# Mutations at the interface of a minibinder with HPr

The target is an HPr family phosphocarrier protein from Paenibacillaceae.

Target sequence: MQKTYQVMSMSGIHARPAQKIAEVAQKYAEEVHLVKGGQMYNAKSLLMILSMGVRYKEEITVIATGEGSELIINEIGNLLCNK

Starting binder sequence: SEEEEEEEEEEVEEELEALERLEEAVVEYAKEIYERYMRRAKREGLPPEEVERFLRRLNRALWAILNIINEMEREVRRRRRRR

Predicted starting complex, target first:
């Protein structure tokens, strides 16, 4: 399952949102990925999230499979949209 | 006195701002280390297992440092309430 979100934080993804995304992703047993510009990043890796260089209004796709994938995608999407 | 309370509050704010700058610097250096390593890894054709090991260690270090900074911020904030 996947959903695409637009980052609405003027500063992009800073350390705290990135930590929260990684924490949420790490609780999920299956893989979780973020996609920017056709490149995949492991959402469980704080370093990879920060290395993405996400900017204001960029579109990020969240990909997860398996049981609970919709809930994890929505939670990460809320963090990406600063909700 | 009111002057002592204002001075203490200014000190807390200055310490919190310094910790925020430290957090930002740590993230920037971690990103630079990551980028330089990945360029070398590509240039030299480093084994995937070696690359994964390095990145795992860098990510673990970054996570630990950011958690410590968050703990220090909490201690500074508690100073206002413990007078």
């Amino acid at each position: 399952m996947q959903k695409t979100y637009q980052v609405m934080s003027m500063s992009g993804i800073h350390a705290r949102p990135a930590q929260k995304i990684a924490e949420v992703a790490q609780k999920y047993a299956e893989e979780v990925h973020l996609v920017k510009g056709g490149q995949m990043y492991n959402a469980k890796s704080l370093l990879m999230i920060l290395s993405m260089g996400v900017r204001y209004k960029e579109e990020i796709t969240v990909i997860a499979t398996g049981e609970g994938s919709e809930l994890i995608i929505n939670e990460i999407g809320n963090l990406l949209c600063n909700k | 006195s009111e002057e002592e309370e204002e001075e203490e509050e200014e000190e807390v704010e200055e310490e919190l701002e310094a910790l925020e700058r430290l957090e930002e610097a740590v993230v920037e250096y971690a990103k630079e280390i990551y980028e330089r390593y990945m360029r070398r890894a590509k240039r030299e054709g480093l084994p995937p297992e070696e690359v994964e090991r390095f990145l795992r260690r860098l990510n673990r270090a970054l996570w630990a440092i950011l958690n410590i900074i968050n703990e220090m911020e909490r201690e500074v904030r508690r100073r206002r309430r413990r007078r």

All structures and binding outcomes described here are computed predictions, and none has been measured.

## The contacts with target Leu47 and Gln19

The first mutant changes glutamate 23 to aspartate and tyrosine 34 to tryptophan in the binder's first helix, and predicted affinity is essentially unchanged. Binder Asp23 trades packing against target Ala15 for a salt bridge with target Arg16, while the larger Trp34 adds target Met48 to the tyrosine's contacts with Leu47 and Ser51. The new contacts bring no net benefit, and the starting design remains the parent.

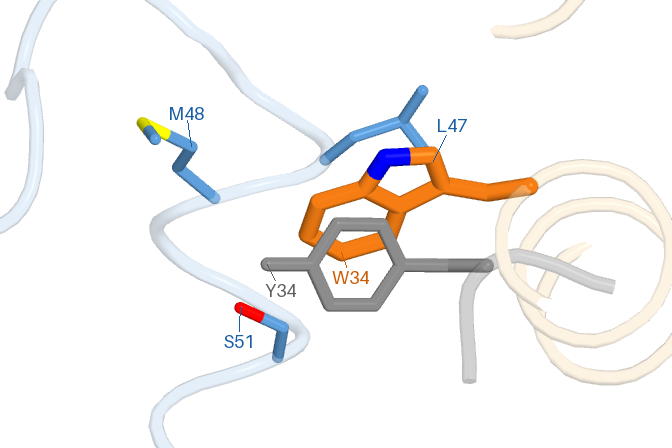
Tyrosine 34 to tryptophan, with the old side chain in gray, the new one in orange, and target Leu47, Met48 and Ser51 in blue. Here and below, any dashes link polar atoms that lie close in one sampled model; some don't hold up in repeat predictions, and the text doesn't count them.

With alanine 18 to glycine and tyrosine 34 to leucine in the same helix, predicted affinity rises. Binder position 18 makes no lasting contact in either form, whereas Leu34 keeps target Leu47 and exchanges Ser51 for Met48. An aliphatic side chain may suit these nonpolar neighbors, although neither mutation is tested alone. This mutant becomes the parent.

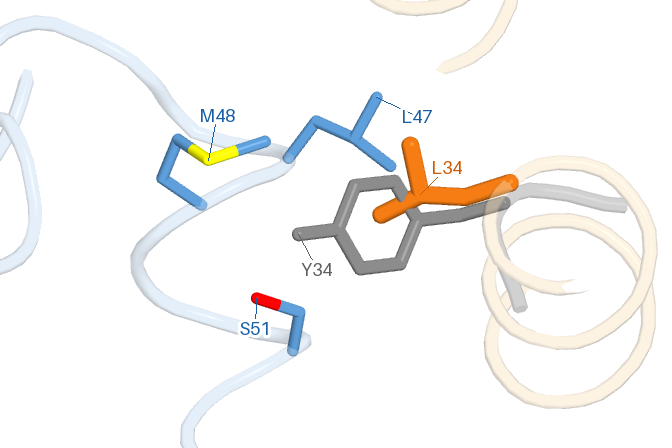
Tyrosine 34 to leucine, beside target Leu47, Met48 and Ser51.

In the second helix, asparagine 67 to alanine and arginine 77 to glutamate leave predicted affinity about level. The alanine gives up a hydrogen bond to target Gln19, and binder position 77 has no stable contact before or after. That bond appears dispensable, and the parent is retained.

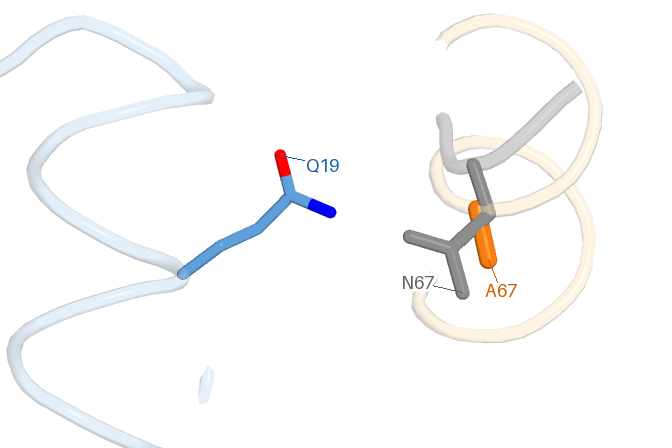
Asparagine 67 to alanine, beside target Gln19.

A mutant combining asparagine 59 to valine, leucine 66 to threonine and asparagine 67 to leucine is far less likely to bind, by the model, and is set aside. In the parent's second helix, Asn59 hydrogen-bonds to the backbone of target Leu46 and Leu47, while binder Leu66 and Asn67 meet target Gln19. The mutant cannot be placed reliably, possibly because a valine side chain cannot make those backbone bonds.

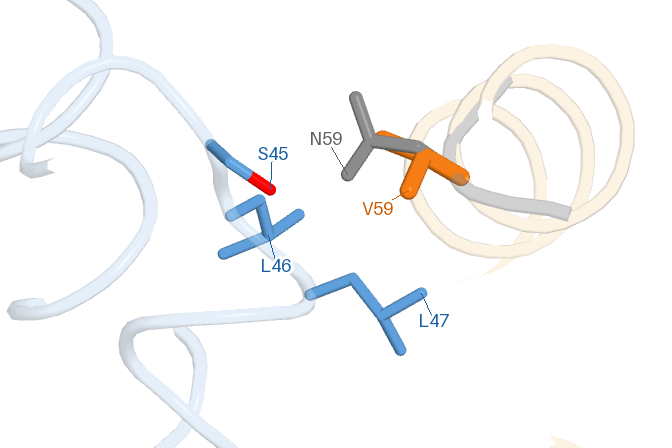
Asparagine 59 to valine, laid onto the parent's pose beside target Ser45, Leu46 and Leu47.

## The hydrophobic center and its borders

Predicted affinity falls sharply with leucine 34 to phenylalanine, leucine 58 to methionine and asparagine 67 to phenylalanine. The parent's Leu34 and Leu58 converge on target Leu47 from different helices, and its Asn67 bonds to target Gln19. The replacements may crowd these sites, but there is no dependable structure to show it. The parent stands.

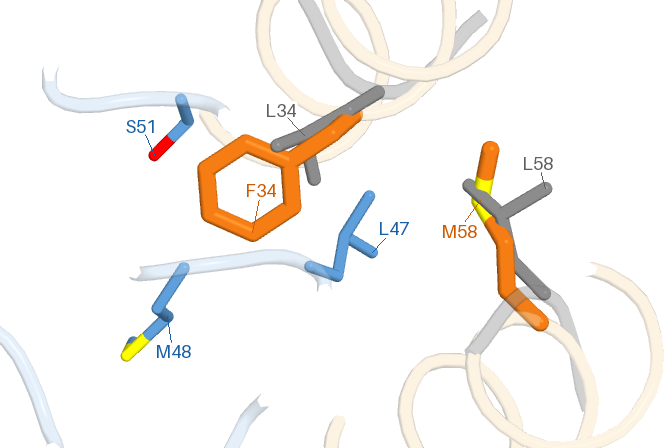
Leucine 34 to phenylalanine and leucine 58 to methionine, near target Leu47, Met48 and Ser51.

Leucine 55 to tryptophan, leucine 58 to valine and leucine 66 to isoleucine, all in the second helix, cause a large fall in predicted affinity and are dropped. In the parent, Leu55 grazes target Leu47, Leu58 rests against it, and Leu66 lies on target Gln19. The mutant's placement is uncertain. Its beta-branched valine and isoleucine favor helices less than leucine does, which may contribute.

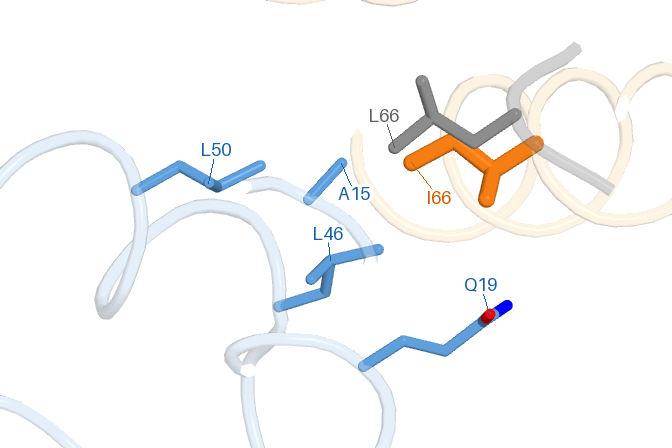
Leucine 66 to isoleucine, with target Ala15, Gln19, Leu46 and Leu50.

Changing alanine 30 to proline, leucine 34 to glutamine and glutamate 73 to arginine makes binding much less likely, by the model, and leaves no credible complex. Proline may distort the first helix where Ala30 skims target Leu47, and glutamine puts a polar group where leucine met target Leu47 and Met48. Binder Glu73 has no persistent contact in this parent, which is kept.

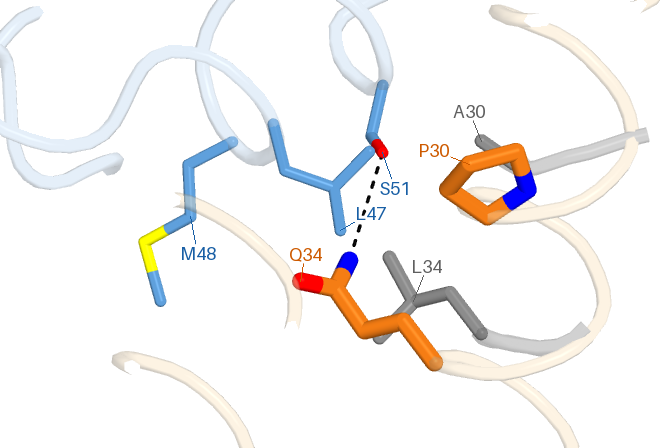
Leucine 34 to glutamine and alanine 30 to proline, near target Leu47, Met48 and Ser51.

Leucine 66 to methionine, asparagine 67 to glutamine and asparagine 70 to histidine hold predicted affinity about steady. Binder Met66 still lies against target Gln19, but positions 67 and 70 lose their hydrogen bonds to it, and His70 only brushes target Arg16. Binder Asn59 gains packing and a hydrogen bond with target Ser45, perhaps offsetting the losses. The parent is unchanged.

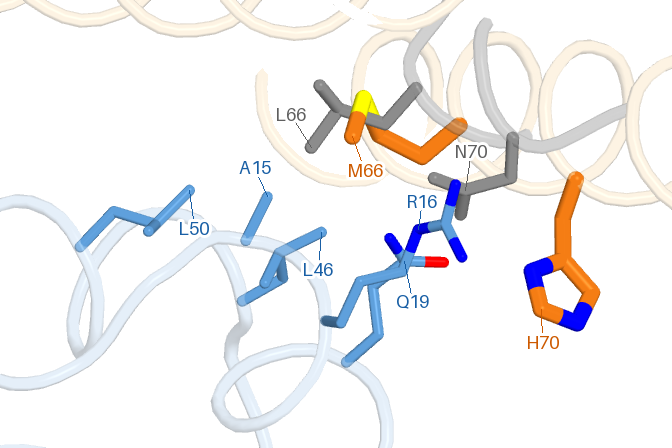
Leucine 66 to methionine and asparagine 70 to histidine, with target Ala15, Arg16, Gln19, Leu46 and Leu50.

With leucine 34 to arginine, leucine 62 to phenylalanine and arginine 77 to tyrosine, predicted affinity falls steeply, and the mutant is discarded without a reliable structure. The parent's Leu62, in the second helix, sits against target Leu46 and Leu47, where a ring may not fit. Arginine at binder position 34 also brings charge to a nonpolar contact, whereas Arg77 has no regular partner to lose.

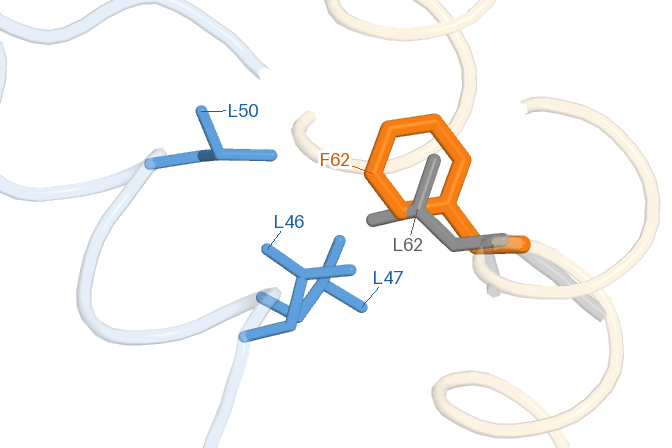
Leucine 62 to phenylalanine, beside target Leu46, Leu47 and Leu50.

The next mutant carries leucine 34 to phenylalanine, leucine 58 to phenylalanine and leucine 62 to glutamate, and the model finds it far less likely to bind. Each of these binder leucines touches target Leu47. Surrounding that residue with rings and a carboxylate probably spoils the fit, although the mutant's geometry is unresolved. The leucines stay.

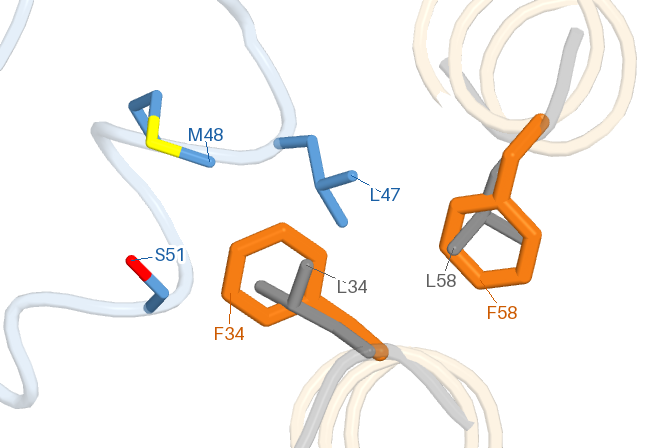
Leucines 34 and 58 to phenylalanine, laid onto the parent's pose near target Leu47, Met48 and Ser51.

Alanine 30 to proline, leucine 58 to valine and tryptophan 63 to tyrosine together lower predicted affinity greatly and are not kept. From the parent's second helix, Trp63 spans target Gln19, Ala22, Glu23 and Leu46, a surface that tyrosine may cover less fully. Without a trustworthy complex, the proline or the shorter side chain beside target Leu47 is an equally plausible cause.

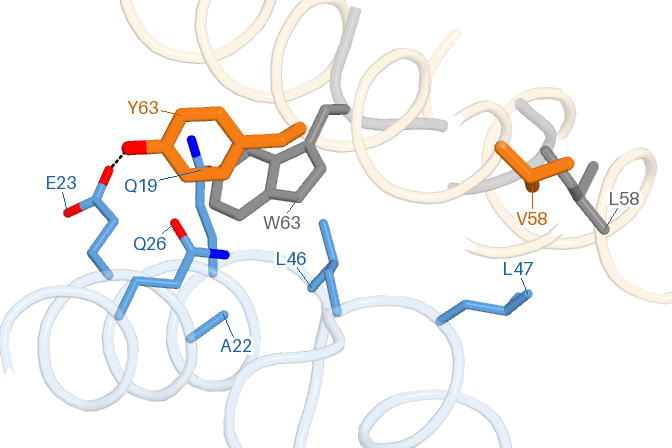
Tryptophan 63 to tyrosine and leucine 58 to valine, with target Gln19, Ala22, Glu23, Gln26, Leu46 and Leu47.

For asparagine 59 to serine, leucine 66 to serine and arginine 77 to leucine, the predicted fall in affinity is large. The model settles on no clear binding arrangement. Serine may be too short both to reach the target backbone as binder Asn59 does and to replace the leucine against target Gln19. The parent is retained.

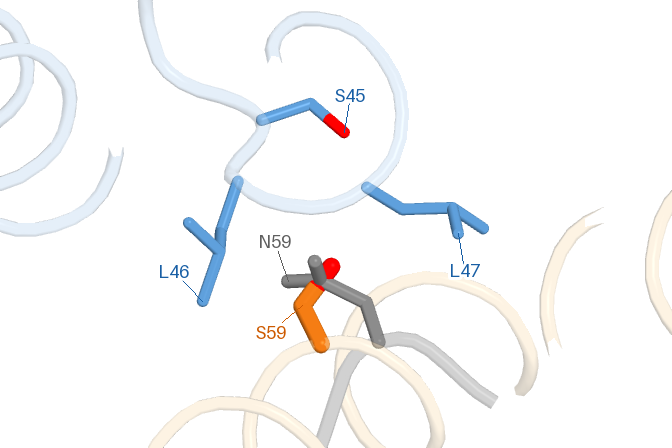
Asparagine 59 to serine, beside target Ser45, Leu46 and Leu47.

Leucine 58 to tyrosine, tryptophan 63 to serine and leucine 66 to tryptophan give a mutant that is much less likely to bind, by the model. It loses the broad contact of binder Trp63 and adds bulk where leucines met target Leu47 and Gln19. Either could explain why it cannot be positioned with confidence, and it goes no further.

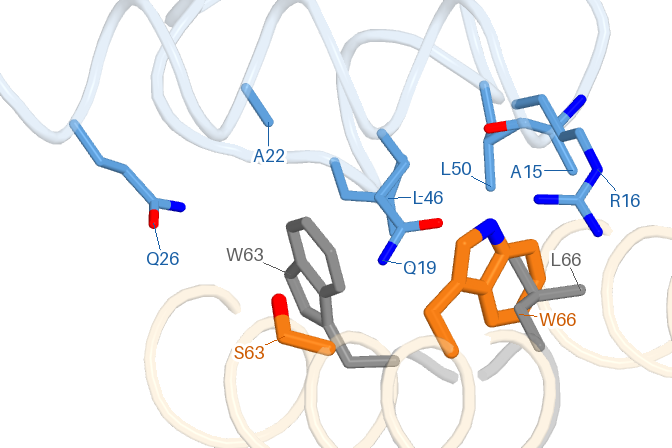
Leucine 66 to tryptophan and tryptophan 63 to serine, among target residues including Ala15, Gln19, Ala22 and Leu46.

## Target His14 and the Leu46 to Ser51 stretch

In the first helix, glutamate 20 to aspartate, glutamate 24 to aspartate and lysine 31 to leucine raise predicted affinity. Binder Asp24 makes a hydrogen bond to target His14 that the longer glutamate lacks, and Leu31 adds target Leu50 to the lysine's contact with Ser51. Binder position 20 stays unengaged. The new polar bond and the added nonpolar packing may both help, and all three mutations pass into the parent.

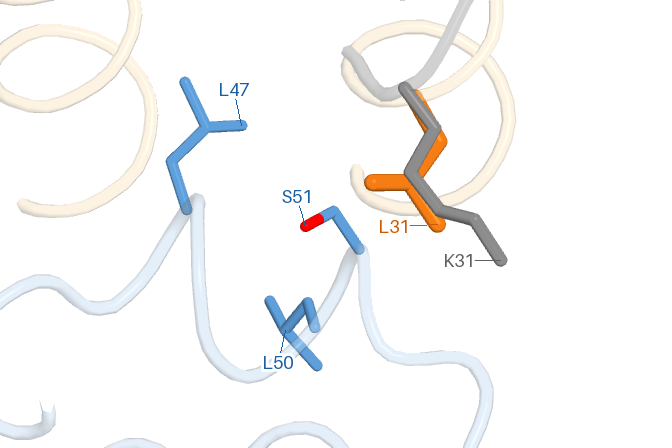
Lysine 31 to leucine, beside target Leu47, Leu50 and Ser51.

Leucine 34 to valine, leucine 55 to aspartate and asparagine 59 to aspartate send predicted affinity far below that of the new parent, which is kept. Binder Val34 retains target Leu47 but loses Met48. Binder Asp55 still grazes target Leu47, and Asp59 preserves the backbone hydrogen bonds. Such small contact changes hardly explain the fall, which may reflect the cost of placing carboxylates beside a hydrophobic patch.

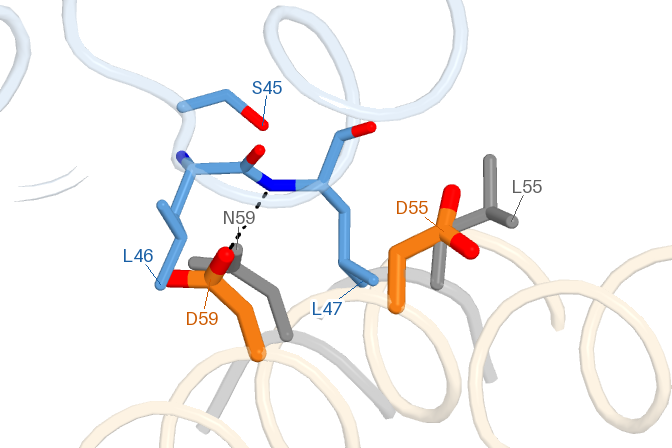
Asparagine 59 to aspartate and leucine 55 to aspartate, near target Ser45, Leu46 and Leu47.

## The flanks at target Ala15 and Leu50

With glutamate 23 to alanine and asparagine 70 to serine, predicted affinity falls. Binder Ala23 only skims target Ala15 and Arg16, whereas the glutamate packs against Ala15. The hydrogen bond from binder position 70 moves from target Gln19 to Arg16. A new contact between binder Val27 and target Ala15 apparently does not compensate, so the parent stands.

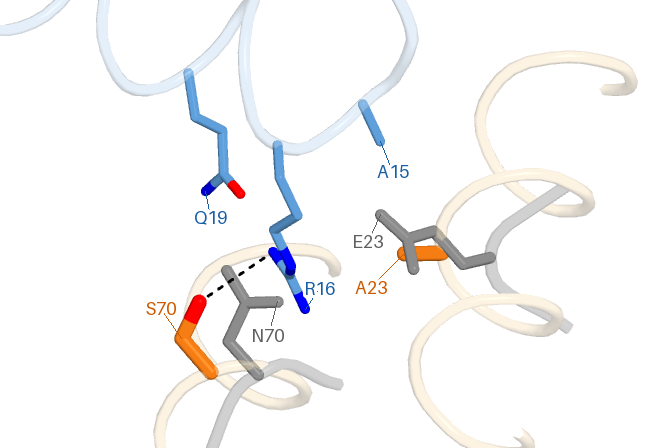
Asparagine 70 to serine and glutamate 23 to alanine, with target Ala15, Arg16 and Gln19.

Leucine 66 to methionine, arginine 80 to alanine and arginine 83 to glutamine make the design more likely to bind, by the model. Binder Met66 rests on target Ala15 instead of Gln19, and binder Asn59 gains packing and a hydrogen bond with target Ser45. Positions 80 and 83, at the binder's C-terminal end, make no lasting contact before or after. Methionine 66 also appeared in a neutral mutant, so it cannot simply take the credit. This mutant becomes the parent.

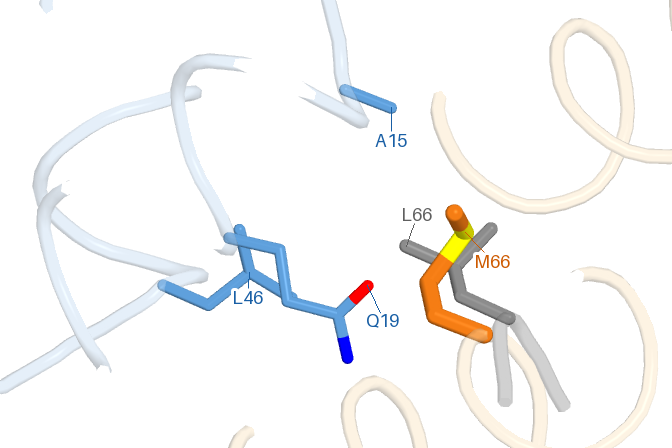
Leucine 66 to methionine, beside target Ala15, Gln19 and Leu46.

Valine 27 to alanine, leucine 34 to methionine and asparagine 67 to aspartate bring a rise in predicted affinity and are carried forward. Binder Ala27 keeps target Leu50, Met34 holds target Leu47 while trading Met48 for Ser51, and Asp67 releases target Gln19. Binder Glu23 leaves target Ala15 to hydrogen-bond with Gln19, and binder Asp24 gains packing on target His14 and a bond to the Ala15 backbone. Binder Asn59 loses target Ser45. The smaller residue at 27 may let the first helix settle closer, although no mutant isolates it.

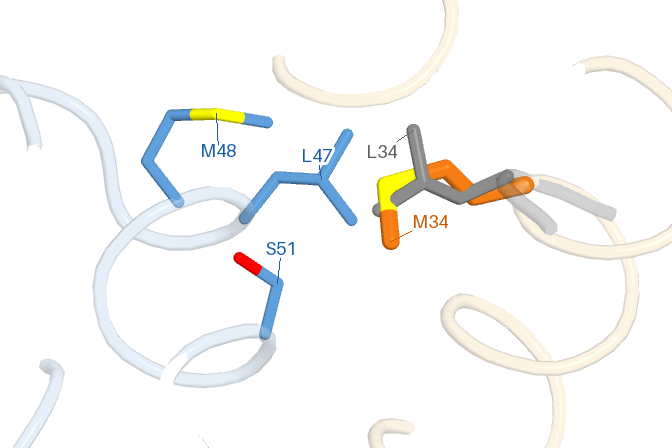
Leucine 34 to methionine, beside target Leu47, Met48 and Ser51.

After aspartate 20 to glutamate, glutamate 23 to alanine and methionine 66 to phenylalanine, predicted affinity falls. In this parent, Asp20 forms a salt bridge with target Arg16 and binder Glu23 bonds to target Gln19, and both interactions disappear. Binder Phe66 reaches target Ala15 and Leu46 as well as Gln19, the methionine's current partner, but the wider packing seems not to repay the polar losses. The parent is kept.

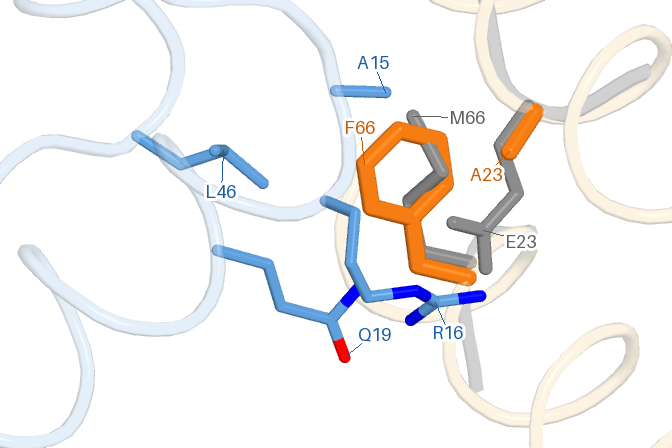
Methionine 66 to phenylalanine and glutamate 23 to alanine, with target Ala15, Arg16, Gln19 and Leu46.

## The whole interface

The best design is the parent that acquired Ala27, Met34 and Asp67, and its predicted affinity is far above that of the start. It also carries Gly18, Asp20, Asp24, Leu31, Met66, Ala80 and Gln83, and its interface is modelled with confidence.

Final binder sequence: SEEEEEEEEEEVEEELEGLDRLEDAVAEYALEIMERYMRRAKREGLPPEEVERFLRRLNRALWAIMDIINEMEREVRRRARRQ

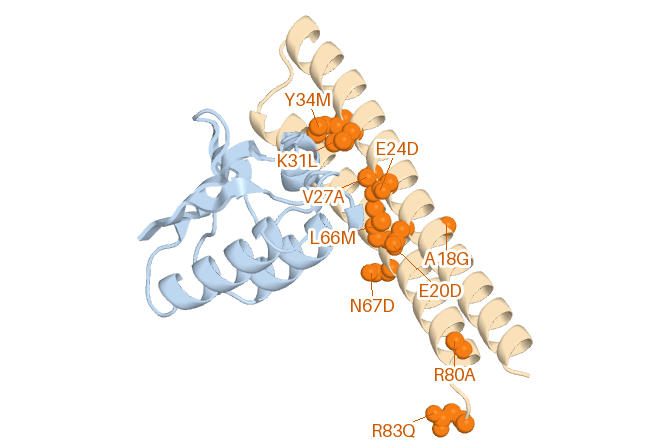
The final complex, with the target in pale blue, the binder in pale orange, and side chains that differ from the start as orange spheres.

The predictions favor a binder that meets target Leu46, Leu47 and Leu50 with nonpolar, nonaromatic side chains: leucine at 31, 58 and 62, methionine or leucine at 34, and a small residue at 27. Binder Asn59 supplies neutral hydrogen bonds to the target backbone, and Trp63 covers the neighboring helical surface. Every replacement at 58, 59, 62 or 63 accompanies a large predicted loss, though always alongside other mutations.

At the polar edge, the favored design pairs binder Asp20 and Glu73 with target Arg16, binder Asp24 with target His14, and binder Glu23 and Asn70 with target Gln19. Leucine or methionine serves at binder position 66, and the hydrogen bond from 67 appears optional. The predictions argue against proline at 30, added charge or bulky rings in place of the leucines around target Leu47, and trimming binder Glu23 to alanine.